Biochemist: The target is the Link domain of rat hyaluronan and proteoglycan link protein 1.

Target sequence: VVFPYFPRLGRYNLNFHEARQACLDQDAVIASFDQLYDAWRGGLDWCNAGWLSDGSVQYPITKPREPCGGQNTVPGVRNYGFWDKDKSRYDVFCFT

Starting minibinder sequence: GLSKKEYRKLFKELKKEFKKLFKKYKKSGSKKDKQAALEVMNDFINKLPLGSKIRTRLMDALVHYSYNVKKAYNKIAKKMEKFLQ

Structural biologist: All structures and binding effects here are computed predictions, not laboratory measurements.

Biochemist: Does N42H in the binder favour or disfavour binding?

Structural biologist: It is predicted to do neither, so the parent sequence, our best so far, stays. N42, on binder helix 2, rests against target W83 and hydrogen-bonds to target Y90. Histidine keeps both interactions and also touches target Y80, which suggests it can fill the same polar role.

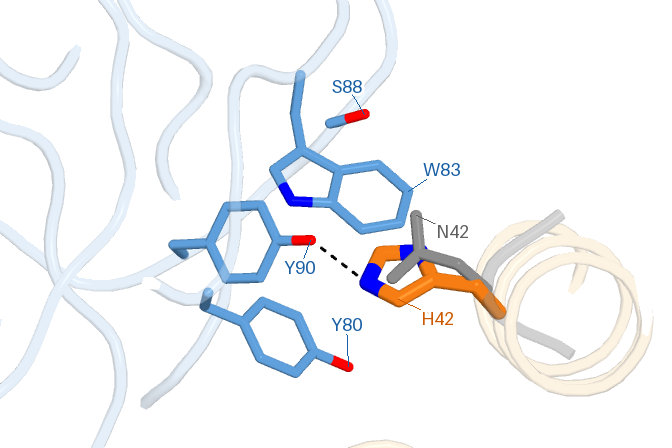
N42H beside target Y80, W83, S88 and Y90, with the old side chain gray, the new one orange and target residues blue. These views use one predicted model apiece and draw its polar contacts as dashes; the text goes by what most predictions agree on, which may be fewer bonds.

Biochemist: Is T56I worth synthesizing for tighter binding?

Structural biologist: Likely yes: predicted binding improves, and this becomes the parent sequence. On helix 3, threonine touches target R11, while isoleucine reaches target Y12 as well. The extra nonpolar contact may outweigh the loss of hydrogen bonds from binder G51 and H64 to target N13 and N48.

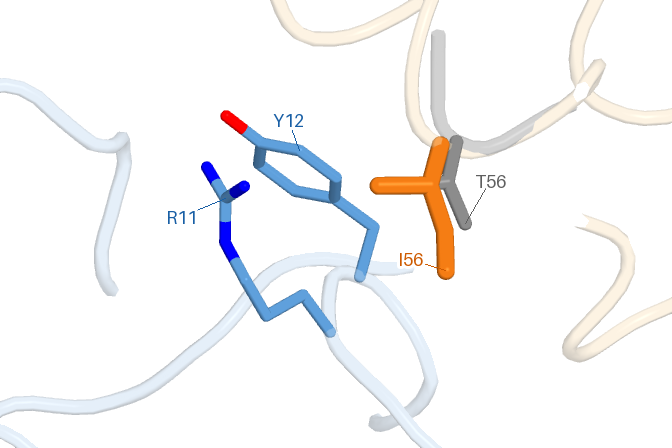
T56I with target R11 and Y12.

Biochemist: Imagine a candidate differing from the parent sequence only by V63I. How would its affinity compare?

Structural biologist: Predicted affinity is roughly unchanged, so valine stays. From helix 3, it nestles against target A49, Y59 and Y80. Isoleucine keeps those neighbours and adds target Y12 and Y90, so the site seems to accept a slightly larger aliphatic group without rewarding it.

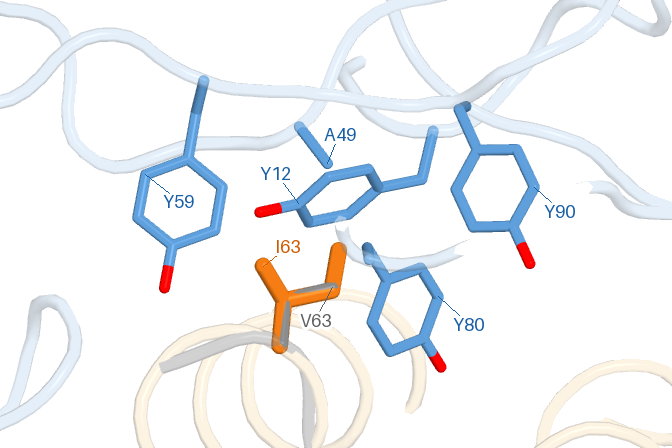
V63I among target Y12, A49, Y59, Y80 and Y90.

Biochemist: Does V63Y weaken or strengthen binding?

Structural biologist: It weakens predicted binding and is dropped. Tyrosine retains valine's contacts and adds hydrogen bonds to target Y12 and the C47 to A49 stretch. However, binder N42, M59 and H64 lose interactions with target Y80, Y90 and C68, respectively. Accommodating the large ring probably disturbs the surrounding interface.

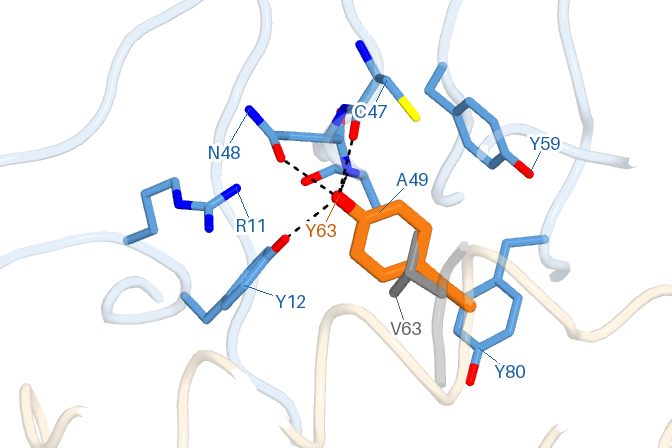
V63Y with target Y12, C47, N48, A49, Y59 and Y80.

Biochemist: Is M59F favourable or unfavourable for binding?

Structural biologist: Unfavourable in the prediction, so methionine remains. Binder M59, on helix 3, lies against both Y12 and Y90 of the target, whereas phenylalanine keeps only Y12. A flexible chain may fit between these tyrosines better than a rigid ring.

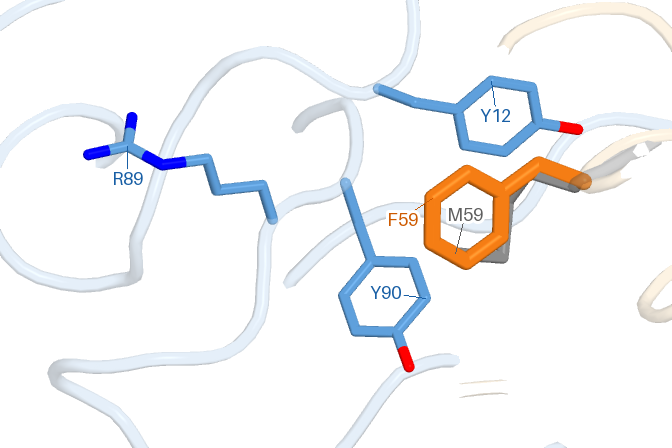
M59F near target Y12, R89 and Y90.

Biochemist: Would L38F be worth making for a tighter binder?

Structural biologist: No, it is expected to bind worse, and leucine stays. L38, on helix 2, only grazes target W83. Phenylalanine makes fuller contact with target W83 and Y80, so the contacts alone don't explain the decline.

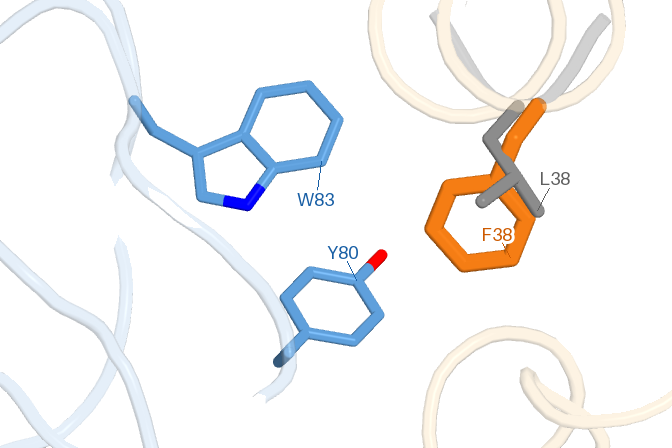
L38F beside target Y80 and W83.

Biochemist: Suppose the only substitution is E39Q. How does affinity compare?

Structural biologist: Predicted affinity is higher, and Q39 joins the parent sequence. Both side chains lean on target W83 from helix 2, and a neutral amide may suit that ring better than a negative charge. Elsewhere, binder H64 gains contact with target Y59 and rearranges against P67 and C68, while binder Y65 loses packing, so the cause may not be purely local.

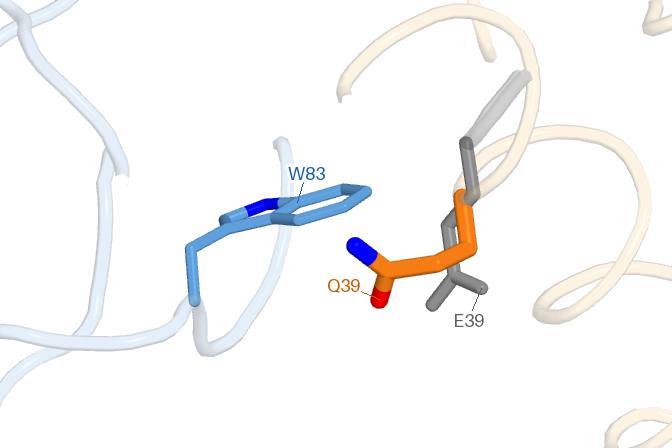
E39Q with target W83.

Biochemist: Does Q39E+N42E+D60G strengthen or weaken binding?

Structural biologist: It weakens modelled binding, and none of it is kept. On helix 3, D60 forms a salt bridge with target R11 and a hydrogen bond with target Y12, and glycine can make neither. Binder E42 loses the hydrogen bond that asparagine makes to target Y80 in this parent sequence, while Q39E undoes the previous gain. Each could contribute.

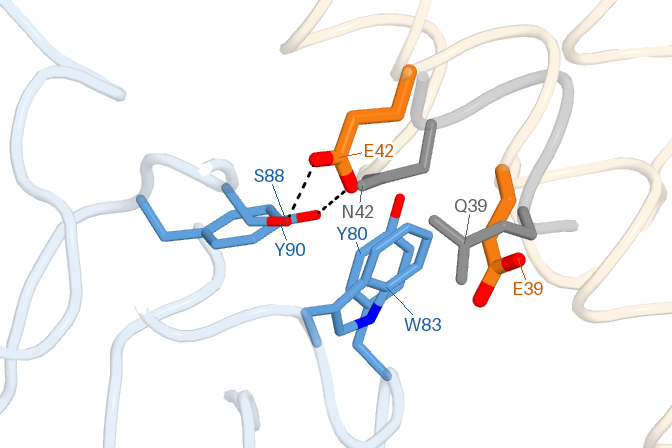
N42E and Q39E near target Y80, W83, S88 and Y90.

Biochemist: Does H64F favour or disfavour binding?

Structural biologist: Neither, by prediction, so the parent sequence keeps histidine. H64, on helix 3, hydrogen-bonds to the target backbone at C47 and P67. Phenylalanine gives up those bonds and sits against target C47, N48, Y59 and C68, where its nonpolar surface apparently compensates.

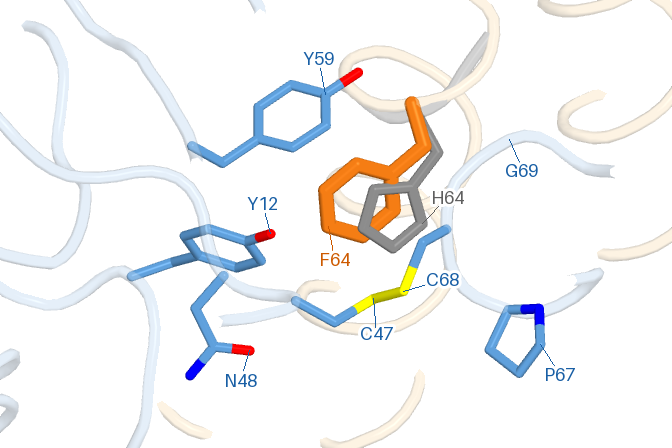
H64F among target C47, N48, Y59, P67 and C68.

Biochemist: If I want tighter binding, should I synthesize L38K?

Structural biologist: No, predicted binding is worse, and the candidate is set aside. Unlike leucine, lysine hydrogen-bonds to the backbone of target Y80 and lies along Y80 and W83. Meanwhile, binder H64 loses the contacts it gained with E39Q. A new attachment here may shift the binder at a cost elsewhere.

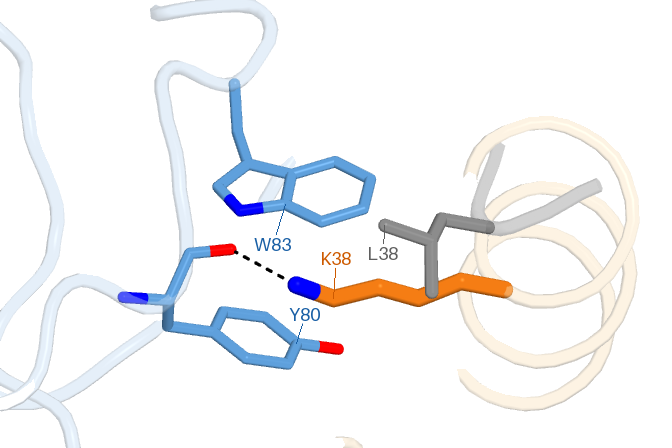
L38K with target Y80 and W83.

Biochemist: Picture the parent sequence with just N42Y. What happens to affinity?

Structural biologist: Computed affinity is far lower, so asparagine stays. Its amide hydrogen-bonds to target Y80, S88 and Y90. Tyrosine loses that network, although it touches target W83, S88 and Y90 and bonds to the R89 backbone. Since histidine is tolerated, the site probably needs a fairly compact polar group.

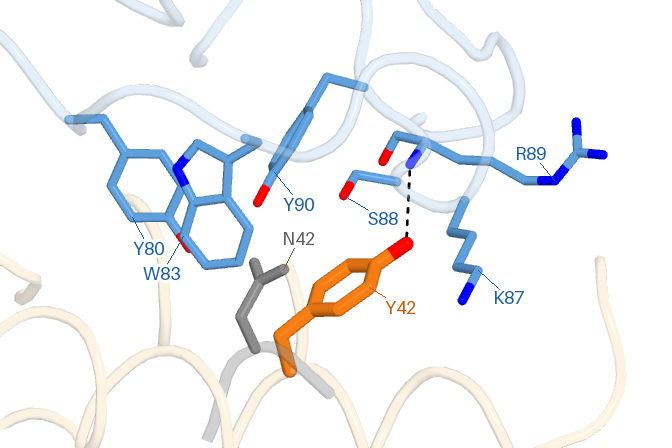
N42Y among target Y80, W83, S88, R89 and Y90.

Biochemist: Does M59F+L62K+Y65F weaken or strengthen binding?

Structural biologist: It greatly weakens predicted binding and is discarded. In the parent sequence, these helix 3 residues all engage the target: M59 touches target Y12 and Y90, L62 touches target Y80, and Y65 hydrogen-bonds to target E66. The candidate cannot be placed reliably, so its contacts are unknown. M59F is unfavourable alone, and adding a charge at 62 or removing the hydroxyl at 65 may compound that.

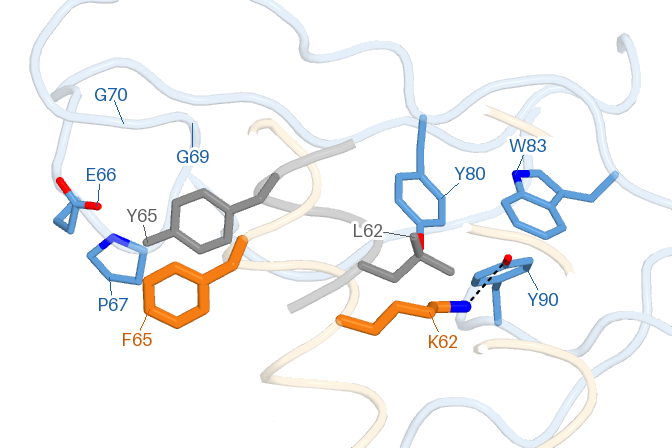
Y65F and L62K with target E66, P67, G69 and Y80.

Biochemist: Would Q35R+L62V+H64F favour or disfavour binding?

Structural biologist: It favours binding in the prediction and becomes the parent sequence. On helix 2, Q35 only brushes target F82 and W83, while arginine bonds to the F82 backbone and lies against W83. Valine at 62 withdraws from target Y80, against which binder N42 now packs. F64 again trades backbone hydrogen bonds for nonpolar contact. H64F alone is neutral, and no single substitution can take the credit.

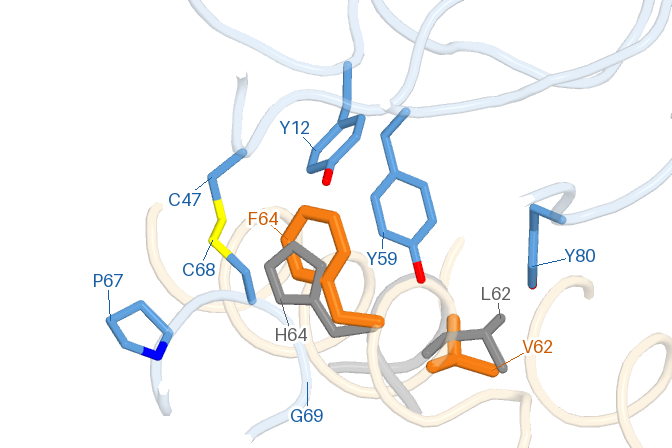
H64F and L62V near target C47, Y59, P67, C68 and Y80.

Biochemist: Is N42I+L50N+F64Y worth making for higher affinity?

Structural biologist: No, it is predicted to bind far worse and is not kept. No dependable bound arrangement emerges, so I can only reason from the parent sequence. Isoleucine cannot reproduce N42's hydrogen bonds to target Y80 and Y90. Asparagine replaces a loop leucine that rests on target N13 and R89, and tyrosine adds a hydroxyl to the packed ring at 64. Their effects can't be separated.

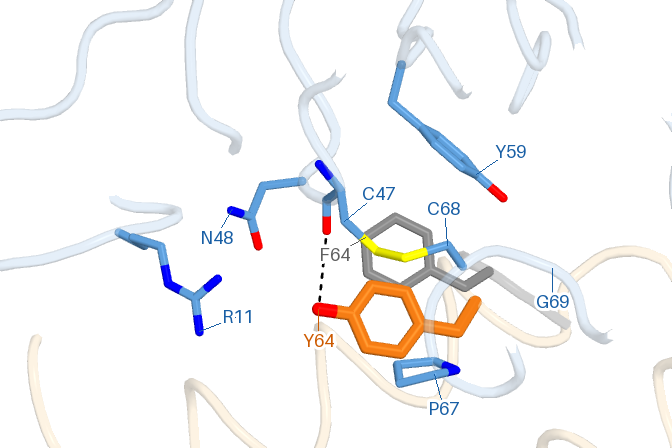
F64Y with target C47, N48, Y59, P67 and C68.

Biochemist: How would a version carrying only M59W compare in affinity?

Structural biologist: Its predicted affinity is far lower, so methionine stays again. Tryptophan still touches target Y12 and Y90, and the contacts hardly explain so large a drop. Together with M59F, it suggests that bulky aromatics fit this site poorly.

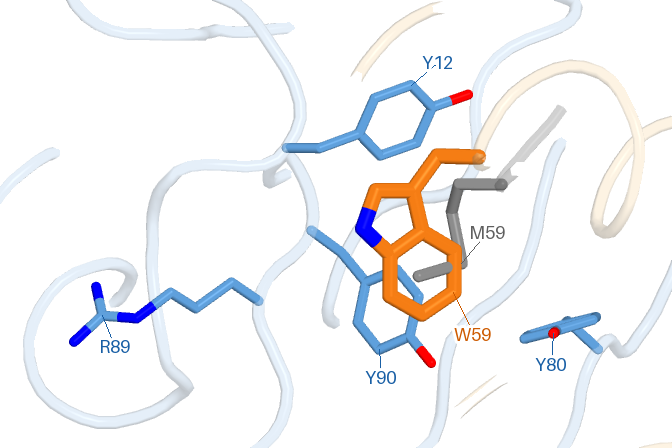
M59W among target Y12, Y80, R89 and Y90.

Biochemist: Does R35F+R55K+S66Q strengthen or weaken binding?

Structural biologist: It sharply weakens computed binding, leaving the parent sequence in place. F35 stays against target W83 but loses the bond to F82. On helix 3, R55 skims target Y12 and R89, while lysine finds no stable contact. In the loop after that helix, Q66 keeps serine's contact with target Y80 and adds a bond to the target's N79 backbone. Which change does the damage is unclear.

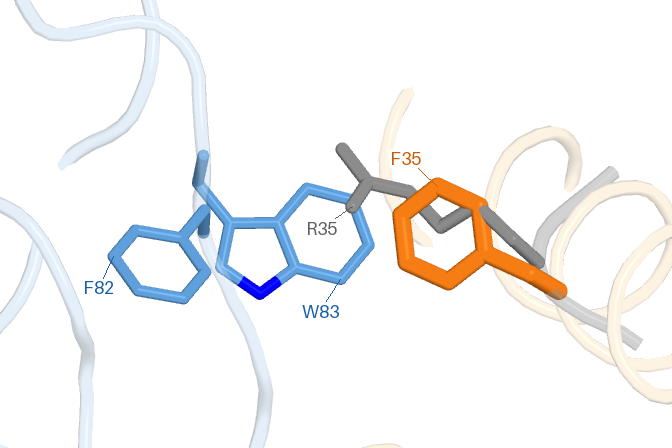
R35F beside target F82 and W83.

Biochemist: Is F64M favourable or unfavourable for binding?

Structural biologist: It is predicted to be unfavourable, so F64 remains. Methionine loses the ring's contacts with target N48 and Y59, though it touches P67 and makes backbone hydrogen bonds with C68 and G69. Binder Y65 also loses its hydrogen bonds to target E66. With histidine and phenylalanine performing alike, a flat ring may be what matters here.

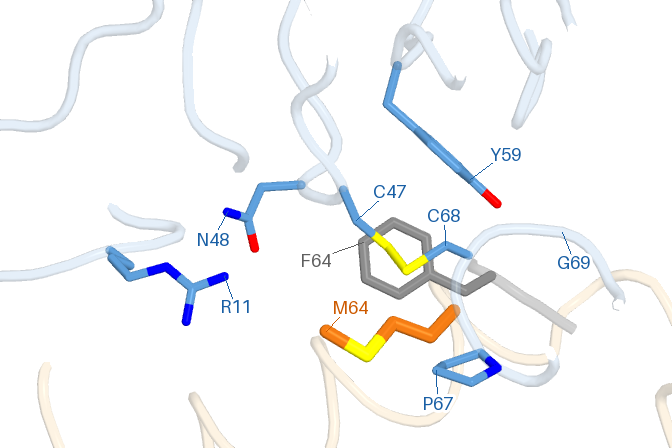
F64M near target C47, N48, Y59, P67, C68 and G69.

Biochemist: Would synthesizing R35E be worthwhile for tighter binding?

Structural biologist: Probably not; predicted binding looks unchanged, and arginine stays. Glutamate reverses the charge and gives up steady contact with target F82 and W83 at no evident cost. That suggests arginine's contacts contribute little.

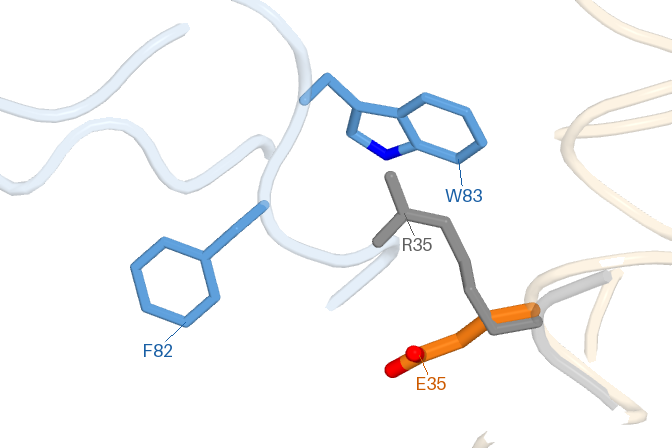
R35E with target F82 and W83.

Biochemist: Imagine S66T as the sole difference. How does affinity compare?

Structural biologist: Modelled affinity is lower, so serine is retained. Both residues touch target Y80, and the contacts offer no explanation. Threonine's branching might suit this binder loop less well.

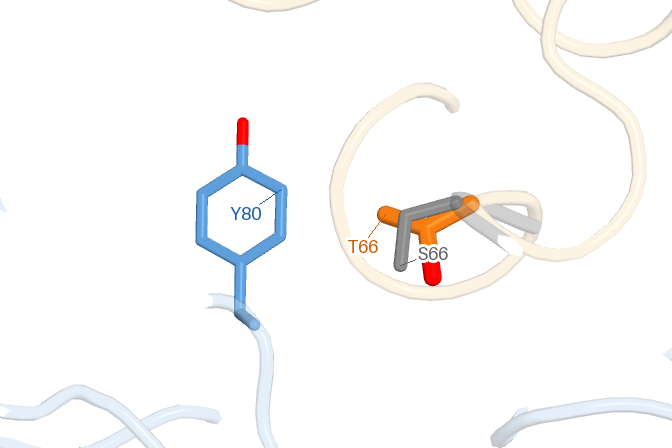
S66T beside target Y80.

Biochemist: Which design is best overall?

Structural biologist: The one carrying Q35R+E39Q+T56I+L62V+H64F. It is predicted to bind far better than the starting design, and its interface is modelled with confidence.

Final sequence: GLSKKEYRKLFKELKKEFKKLFKKYKKSGSKKDKRAALQVMNDFINKLPLGSKIRIRLMDAVVFYSYNVKKAYNKIAKKMEKFLQ

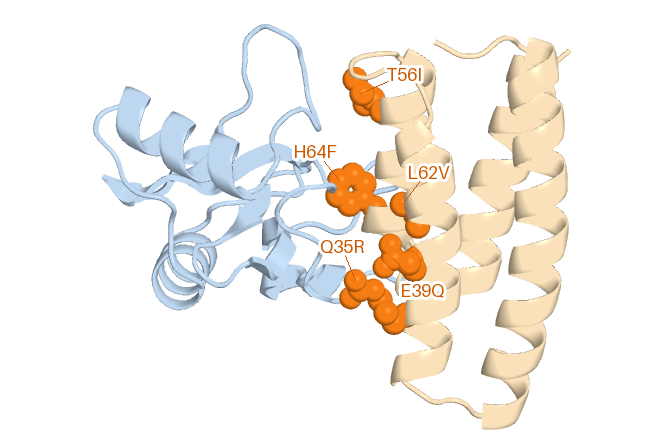
The final complex, with the target pale blue, the binder pale orange and side chains that differ from the start as orange spheres.

Biochemist: What does this target want from a binder?

Structural biologist: The predictions favour moderately sized nonpolar side chains along helix 3, against the target's tyrosines. That means isoleucine at 56 for target R11 and Y12, methionine at 59 for target Y12 and Y90, and valine or isoleucine at 63 for target A49, Y59 and Y80. At 64, they favour phenylalanine or histidine beside target C47 and Y59. On helix 2, they prefer neutral glutamine to glutamate at 39, against target W83, and a compact hydrogen-bonding residue, asparagine or histidine, at 42 near target Y90.

The best design also keeps binder D60 paired with target R11, binder Y65 bonded to target E66 and binder L50 against target R89, although those positions change only in combinations, so their individual value is uncertain. Position 35 accepts either arginine or glutamate.

The predictions argue against phenylalanine or tryptophan at 59, tyrosine at 42 or 63, phenylalanine or lysine at 38, methionine at 64 and threonine at 66. Several of those add contacts yet lower predicted affinity, so a side chain that fits without disturbing its neighbours appears more valuable than one that simply touches more of the target.